# Designing an antibody against a gamma-butyrobetaine hydroxylase-like domain

The target is a gamma-butyrobetaine hydroxylase-like N-terminal domain-containing protein from Lacipirellulaceae: MSIISAPRDVQALRGESVLRIVWPDREDRLAFRFARGECQCAQCVNEWTGARILDPETVPLDITIEQMELVGAYAVRIHWSDGHQSGLYTWERLRKLGEQSTSSGSAS

The starting antibody, with heavy (HC) and light (LC) variable domains each numbered sequentially: VH: EVQLQQSGPELVKPGASVKMSCKASGYTFTNNGIHWVKQKPGQGLEWIGYITIDEIMFKYNEKFKGKATLTSDKSSSTAYMELSSLASEDSAVYYCARSDYYYVFGYWGQGTLVTVSA VL: NIMMTQSPSSLAVSAGEKVTMSCKSSQSIFYSGFNINFLAWYQQKPGQSPKLLIYWASTRASGVPDRFTGSGSGTDFTLTISSVQAEDLAVYYCHQDFIDQTFGGGTKLEIK

The predicted pose of the binder on its target:
């Protein structure tokens, strides 16, 4: 199996403005603003062309997570403080973002 | 080791509300979520919903929206479920369970019997 | 909602016999991202809480005897007990956690 499993824990740390993801093998910390800007839903990315509809620079600097919910055993849906809640983040997507985000407080 | 200790049985009248508890020990009660499952006498298991200790991650089975309210208290490592507007069909054993990967229930409480009687 | 249908609803066997029971989902519960079937089996002995036996269709939970075997993929799953013992008297529930949570109706196993 070459695909990462589900995380042990997913926490929205509002005081630090980071999404903390504890994997079996490592910990990743994603800044809220980064994660919001990386949303892949049809409101943020044109599903036909792949072009980004959401301009990441328009994401509020103080964006936060108001609620999360699991989608099956494979993803989380995040309800953002800007009212956006149509974005689904698979565990594979979150792992990829964590690996890309080496400066966001990843556990060594 | 992980343990989930549930509150004792409840005898309640129709139309009333009841709040039951599930106290976790043997691990950090943070974001592995506590799930709740209903079992009517002689019947199968029905998932109600879950909530994490910080109350940020939660979801309800649509059937139980408006019936069940899930809360938690981090300082006491305790999850709560309140059932409202009780009717005879709410008489059941209610289990709490902890998931290892959010949905695989490796640890179960002993159950709380709720009896709704006129 | 993904419906889970178990069969038979009950069966009775003598100790030492092999039993199989079926669980079918109304749609595939295989997730190609993890290469996992999100199917679990729970045992509930009389008067007790459910106990996890099998997860991901075929992985035994810690402490579960080798006589319990899960198999199947997609929509069709089987729990097999190779040599039934007296303490296996229980209701067995299948469960999917691919989309939300759904339990099957259960298969009651009795020992003659």
């Amino acid at each position: 199996m070459s695909i990462i499993s589900a995380p042990r824990d997913v926490q929205a740390l509002r005081g630090e403005s980071v999404l903390r993801i504890v994997w079996p093998d490592r910990e990743d910390r994603l800044a809220f603003r980064f994660a919001r800007g990386e949303c892949q839903c049809a409101q943020c990315v044109n599903e036909w062309t792949g072009a980004r509809i959401l301009d990441p620079e328009t994401v509020p600097l103080d964006i936060t997570i108001e609620q999360m919910e699991l989608v099956g055993a494979y993803a989380v849906r995040i309800h953002w403080s800007d009212g956006h809640q149509s974005g689904l983040y698979t565990w594979e997507r979150l792992r990829k973002l964590g690996e890309q985000s080496t400066s966001s407080g990843s556990a060594s | 080791e992980v343990q989930l200790q549930q509150s004792g049985p409840e005898l309640v009248k129709p139309g009333a509300s009841v709040k039951m508890s599930c106290k976790a020990s043997g691990y950090t009660f943070t974001n592995n979520g506590i799930h709740w499952v209903k079992q009517k006498p002689g019947q199968g298991l029905e998932w109600i919903g879950y909530i994490t200790i910080d109350e940020i991650m939660f979801k309800y089975n649509e059937k139980f929206k408006g019936k069940a309210t899930l809360t938690s208290d981090k300082s006491s490592s305790t999850a709560y479920m309140e059932l409202s507007s009780l009717a005879s069909e709410d008489s059941a054993v209610y289990y709490c369970a902890r998931s290892d990967y959010y949905y695989v229930f490796g640890y179960w409480g002993q159950g709380t019997l709720v009896t709704v009687s006129a | 909602n993904i419906m889970m249908t178990q069969s038979p609803s009950s069966l009775a066997v003598s100790a030492g016999e092999k039993v199989t029971m079926s669980c079918k989902s109304s749609q595939s519960i295989f997730y190609s991202g993890f290469n996992i079937n999100f199917l679990a089996w729970y045992q509930q002995k009389p008067g007790q809480s459910p106990k996890l036996l099998i997860y991901w269709a075929s992985t035994r939970a810690s402490g579960v005897p080798d006589r319990f075997t899960g198999s199947g993929s997609g929509t069709d799953f089987t729990l097999t007990i190779s040599s039934v013992q007296a303490e296996d008297l229980a209701v067995y529930y299948c469960h999917q956690d691919f989309i939300d949570q759904t339990f099957g109706g259960g298969t009651k196993l009795e020992i003659k």

All structures and binding effects here are computed predictions, not laboratory measurements.

## 1. What happens with HC Tyr103 to Gly and LC Gly33 to Asp?

Predicted binding is weaker, so the starting design remains the incumbent, the best so far. HC Tyr103, in CDR-H3, rests against target Leu70 and Ala73, contacts that glycine loses. LC Asp33 puts a negative charge beside target Glu92, and LC Tyr31 loses its hydrogen bond to that glutamate. Lost packing and repulsion could both contribute.

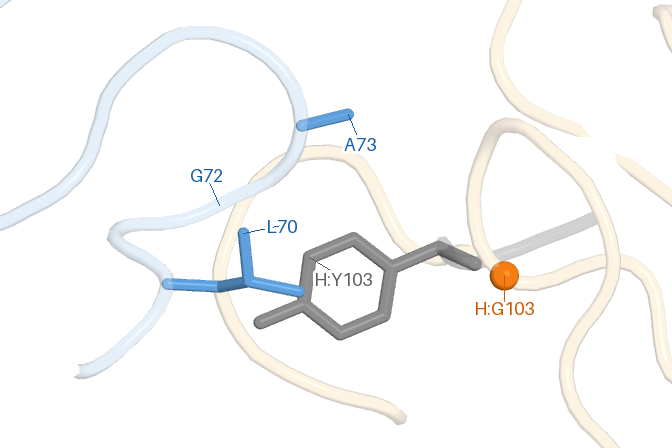
HC Tyr103 to Gly near target Leu70, Gly72 and Ala73, with the old side chain gray, the new orange and the target blue. Throughout, dashed lines are the polar contacts of just the one model drawn; the text follows the consensus of the predictions, so the two can differ.

## 2. What about HC Tyr103 to Pro, LC Phe34 to Leu and LC Asp100 to Gly?

Predicted affinity falls sharply, and the model cannot place the antibody reliably. In the incumbent, LC Phe34 of CDR-L1 nestles against target Ile4, Ser5, Ala6, Trp91 and Glu92, while LC Asp100 only grazes Gly72. Removing two well-packed rings is a plausible cause.

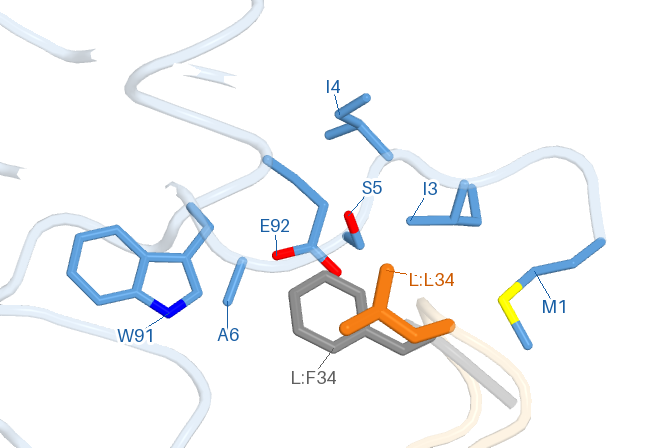
LC Phe34 to Leu, overlaid on the incumbent's pose near target Ile4, Ala6, Trp91 and Glu92.

## 3. How do HC Tyr103 to Ile, LC Asn35 to Gly and LC Phe98 to Arg fare?

They are expected to hurt badly, and no dependable complex emerges. LC Asn35 hardly reaches target Met1, but LC Phe98, in CDR-L3, lies against Tyr74. A charge may suit that aromatic neighbor poorly, and branched isoleucine may not reproduce the flat ring of HC Tyr103.

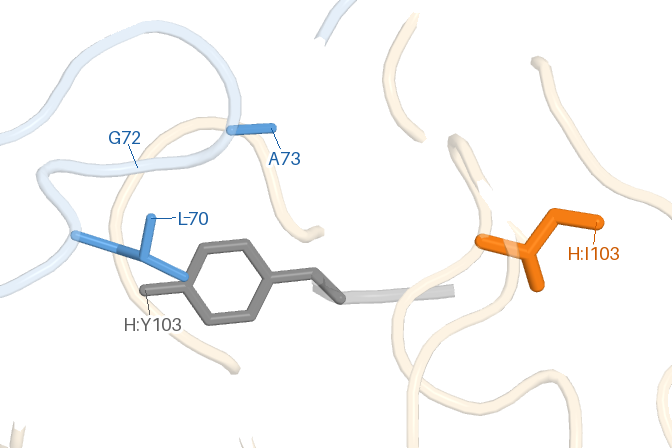
HC Tyr103 to Ile, overlaid on the incumbent's pose beside target Leu70 and Ala73.

## 4. And if HC Tyr103 to Ile comes with LC Tyr31 to Phe?

Predicted binding is far weaker, with the placement uncertain. LC Tyr31 leans on target Tyr74 and hydrogen-bonds to Glu92. Phenylalanine keeps the ring but lacks the donor hydroxyl, though the HC edit could equally be responsible.

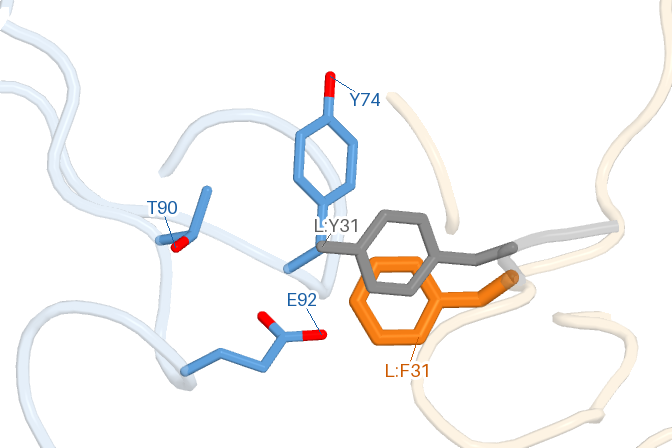
LC Tyr31 to Phe, overlaid on the incumbent's pose near target Tyr74, Thr90 and Glu92.

## 5. What follows from HC Ile56 to Asp, HC Phe58 to Ala and LC Phe34 to Trp?

Predicted affinity drops steeply, without a trustworthy pose. In CDR-H2, HC Ile56 and HC Phe58 form backbone hydrogen bonds with target Met68 and pack against Gln67; the isoleucine also reaches Ala12 and Arg14. The edits strip hydrophobic bulk from this strand pairing, while tryptophan may crowd the LC Phe34 site.

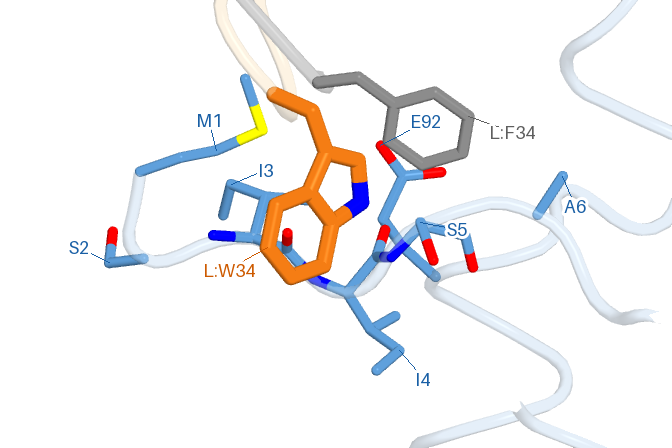
LC Phe34 to Trp, overlaid on the incumbent's pose near target Ile4, Ser5, Ala6 and Glu92.

## 6. Where do HC Tyr101 to Thr and LC Gly33 to Asp lead?

This candidate is expected to hurt, and its docking is unresolved. HC Tyr101 only brushes target Ala6 and Pro7, so little direct contact is at stake. Aspartate may again be repelled by target Glu92.

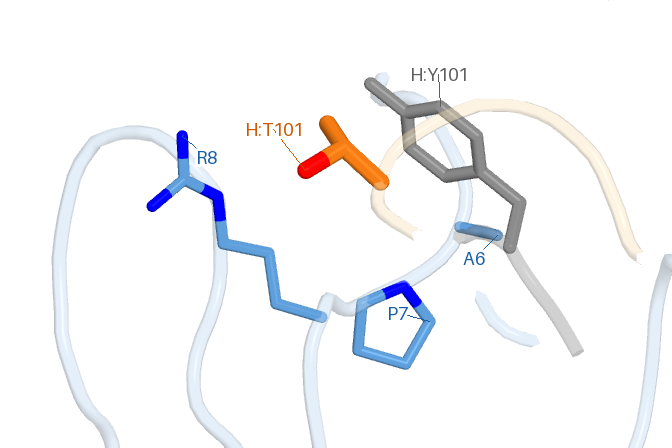
HC Tyr101 to Thr, overlaid on the incumbent's pose beside target Ala6, Pro7 and Arg8.

## 7. What do HC Ile56 to Val and LC Asn35 to Gln do?

Predicted binding weakens. Valine, one carbon shorter, keeps its backbone bond and packing with target Met68 but no longer reaches Ala12, Arg14 or Gln67, suggesting that length matters here. LC Gln35 makes no lasting contact, and the LC Tyr31 bond to target Glu92 disappears.

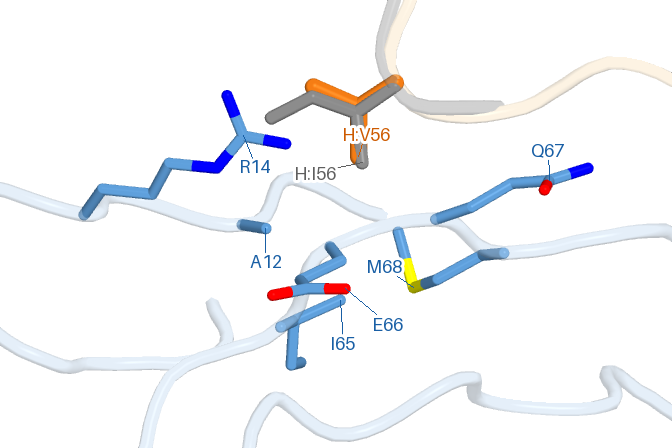
HC Ile56 to Val among target Ala12, Arg14, Gln67 and Met68.

## 8. How about HC Asn32 to Tyr with LC Tyr31 to Leu?

The pair is expected to hurt greatly, leaving no reliable arrangement to inspect. HC Asn32, in CDR-H1, hydrogen-bonds to the backbone of target Arg8, where tyrosine may be too bulky. LC Leu31 offers neither a ring for target Tyr74 nor a hydroxyl for Glu92.

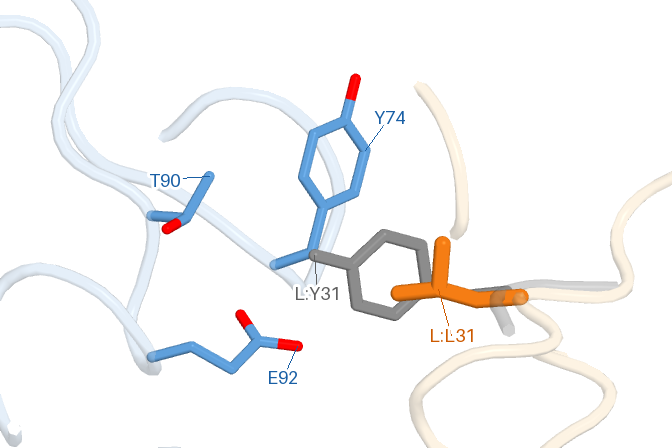
LC Tyr31 to Leu, overlaid on the incumbent's pose near target Tyr74 and Glu92.

## 9. What comes of HC Asn31 to Lys and HC Phe58 to Ser?

Predicted affinity falls a long way, and the binding mode is unclear. Lysine brings length and charge where HC Asn31 touches target Gln11. Serine can still make backbone bonds, but probably cannot replace the ring covering target Gln67.

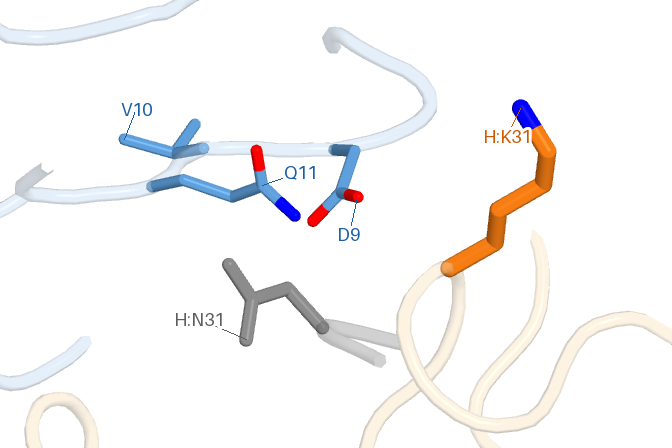
HC Asn31 to Lys, overlaid on the incumbent's pose beside target Asp9, Val10 and Gln11.

## 10. What results from HC Tyr102 to Trp and LC Tyr31 to Leu?

Binding is predicted to be weaker, with the pose in doubt. HC Tyr102 has no stable target contact to lose, so suspicion falls on removing LC Tyr31 from target Tyr74 and Glu92, although neither edit is isolated.

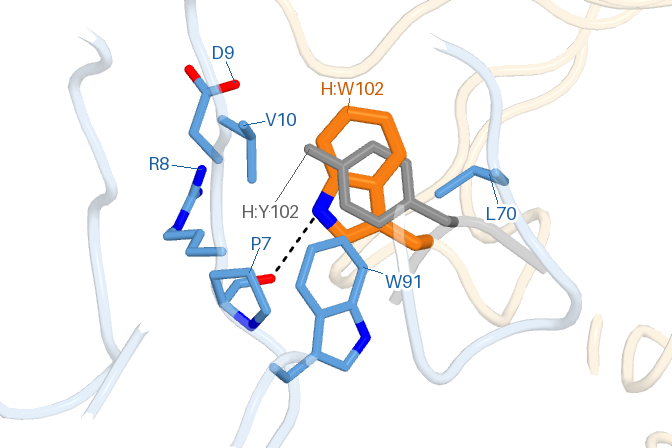
HC Tyr102 to Trp near target Pro7, Asp9, Val10 and Leu70.

## 11. Suppose HC Tyr102 to Trp joins HC Thr30 to Lys and HC Met57 to Val?

Predicted affinity falls. HC Trp102 bonds to the backbone of target Pro7 and packs against Asp9 and Leu70, while HC Tyr101 gains a hydrogen bond to Arg8. However, HC Met57 spans target Val10, Met68, Glu69 and Leu70, and valine retains only Met68. HC Lys30 gives up a faint contact with target Asp9, and LC Phe34 leaves Glu92. The losses apparently outweigh the gains.

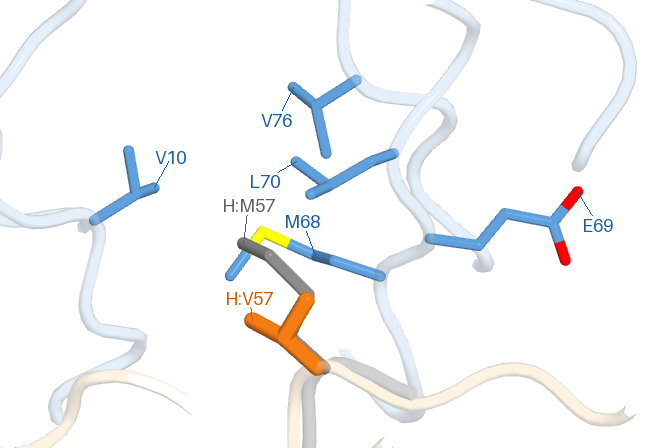
HC Met57 to Val among target Val10, Met68, Glu69 and Leu70.

## 12. What happens with HC Asn32 to Ala, HC Tyr102 to Phe and LC Phe38 to Tyr?

Predicted binding is stronger, making this candidate the incumbent. HC Phe102 settles against the nonpolar target residues Pro7, Val10 and Leu70, and LC Phe98 gains a backbone bond to Ala73. LC Tyr38 preserves the packing on target Ala73, while HC Ala32 forfeits the bond to Arg8. The new contacts may help, but no single edit can take credit.

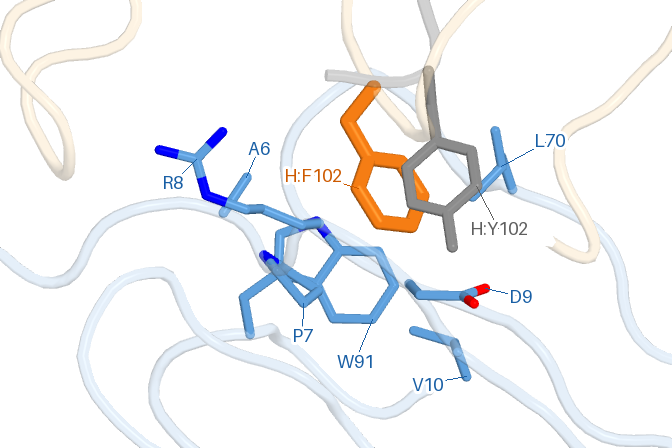
HC Tyr102 to Phe near target Pro7, Val10 and Leu70.

## 13. What about HC Phe102 to Arg with LC Asp97 to Asn?

Predicted affinity rises, and both edits enter the incumbent. HC Arg102 abandons the phenylalanine's packing, which is therefore apparently dispensable. LC Asn97 skims target Ala73 just as aspartate does, and HC Tyr101 now meets Ser5. The contacts do not really explain the gain, though a more positive binder might suit target acids such as Asp9 and Glu92.

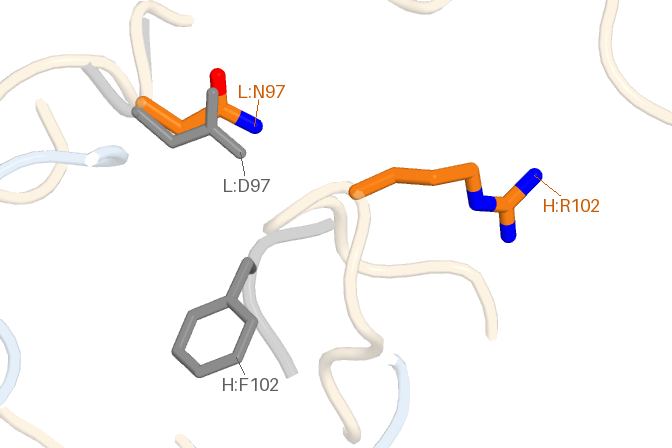
HC Phe102 to Arg and LC Asp97 to Asn, with the old binder overlaid on the new pose and no target residue close enough to draw.

## 14. How do HC Ile56 to Val and HC Phe58 to Leu fare?

These edits are expected to hurt severely, and the model settles on no convincing complex. Both preserve hydrophobicity but shrink the side chains flanking the backbone bonds to target Met68. Being nonpolar seems insufficient here without the right size and shape.

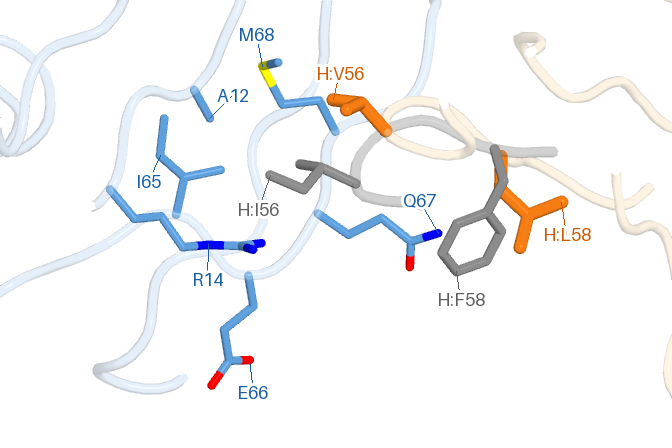
HC Ile56 to Val and HC Phe58 to Leu near target Ala12, Arg14, Gln67 and Met68.

## 15. Where do HC Ala32 to Asn and LC Phe98 to Leu lead?

They are expected to help, and the candidate becomes the incumbent. The restored HC Asn32 lightly touches target Arg8. LC Leu98 keeps both the backbone bond to target Ala73 and the packing on Tyr74, so a ring seems unnecessary there. Such small contact changes leave the gain unexplained.

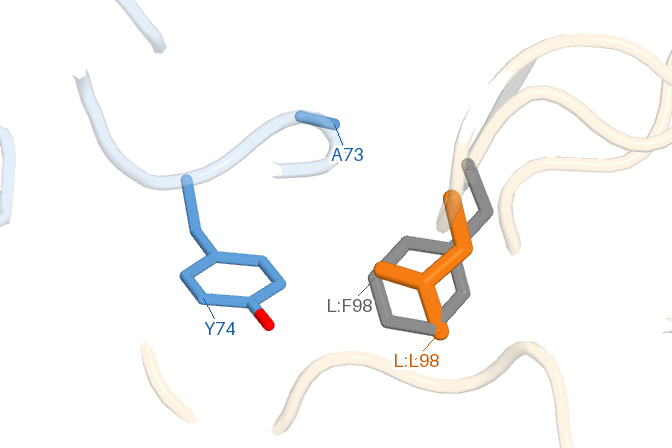
LC Phe98 to Leu beside target Ala73 and Tyr74.

## 16. What do HC Lys59 to Tyr, HC Tyr101 to Met and LC Gly33 to Arg do?

Predicted binding is much weaker. HC Tyr59 trades a glancing contact with target Leu70 for packing on Glu69, and HC Met101 keeps Arg8 while exchanging Ser5 for Pro7 and Trp91. LC Arg33 forms a salt bridge with target Glu92, but the LC Tyr31 bond to it vanishes. That bond is also lost alongside LC Asp33, hinting that a side chain of either charge disturbs this spot.

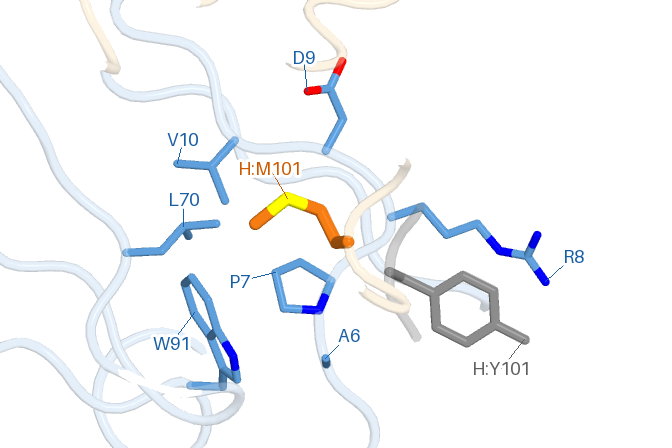
HC Tyr101 to Met near target Pro7, Arg8 and Trp91.

## 17. What follows from HC Tyr50 to Phe, HC Ile56 to Leu and HC Phe58 to Asp?

Predicted affinity plunges, and no pose is credible. HC Phe50 lacks the hydroxyl that bonds to the backbone of target Leu70, HC Leu56 branches differently from isoleucine, and HC Asp58 replaces the ring against target Gln67 with a charge. Any of these could unsettle the strand pairing.

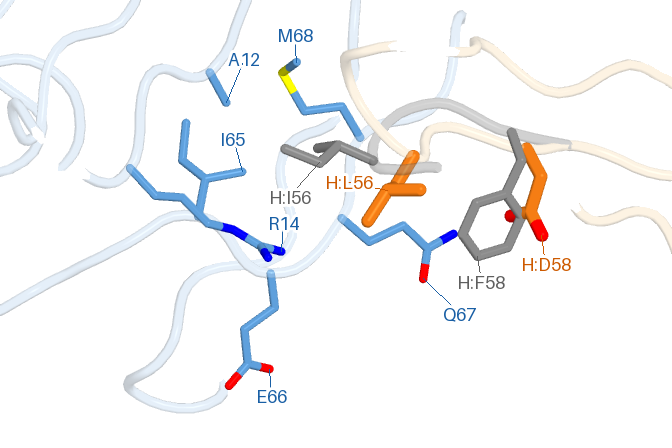
HC Ile56 to Leu and HC Phe58 to Asp, overlaid on the incumbent's pose near target Arg14, Gln67 and Met68.

## What this target wants

Candidate 15 is the best overall, with a confidently modelled interface and far stronger predicted binding than the start. It carries HC Tyr102 to Arg, LC Phe38 to Tyr, LC Asp97 to Asn and LC Phe98 to Leu.

Its sequence is: VH: EVQLQQSGPELVKPGASVKMSCKASGYTFTNNGIHWVKQKPGQGLEWIGYITIDEIMFKYNEKFKGKATLTSDKSSSTAYMELSSLASEDSAVYYCARSDYRYVFGYWGQGTLVTVSA VL: NIMMTQSPSSLAVSAGEKVTMSCKSSQSIFYSGFNINYLAWYQQKPGQSPKLLIYWASTRASGVPDRFTGSGSGTDFTLTISSVQAEDLAVYYCHQNLIDQTFGGGTKLEIK

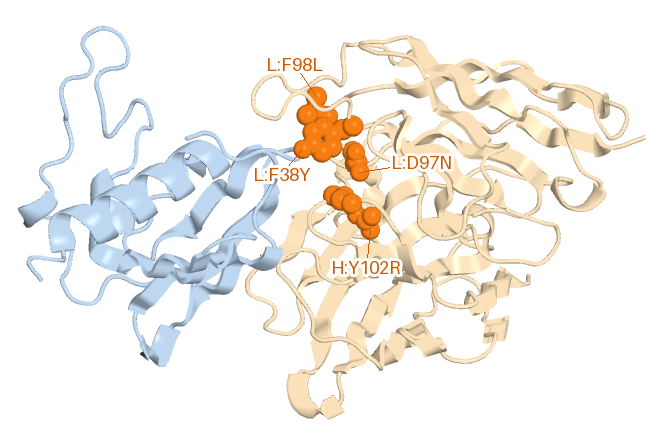
The final complex, with the target pale blue, the binder pale orange and side chains that differ from the start as orange spheres.

Because edits always come in groups, individual preferences are inferences. Along target Gln67 to Leu70, the predictions favor full-sized hydrophobic side chains at HC Ile56, HC Met57 and HC Phe58, with backbone pairing to Met68 and the HC Tyr50 hydroxyl on Leu70's backbone.

They also favor keeping three other rings. HC Tyr103 covers target Ala6, Leu70 and Ala73 and hydrogen-bonds to Trp91 in the final design. LC Phe34 packs against the target's N-terminal loop and Trp91, and LC Tyr31 links target Tyr74 and Glu92.

There is more freedom at HC 102, where arginine needs no steady contact, and at LC 98, where nonpolar leucine suffices against target Tyr74. The predictions disfavor shrinking or charging HC 56 to 58, replacing those three rings, and putting a charge in place of LC Gly33.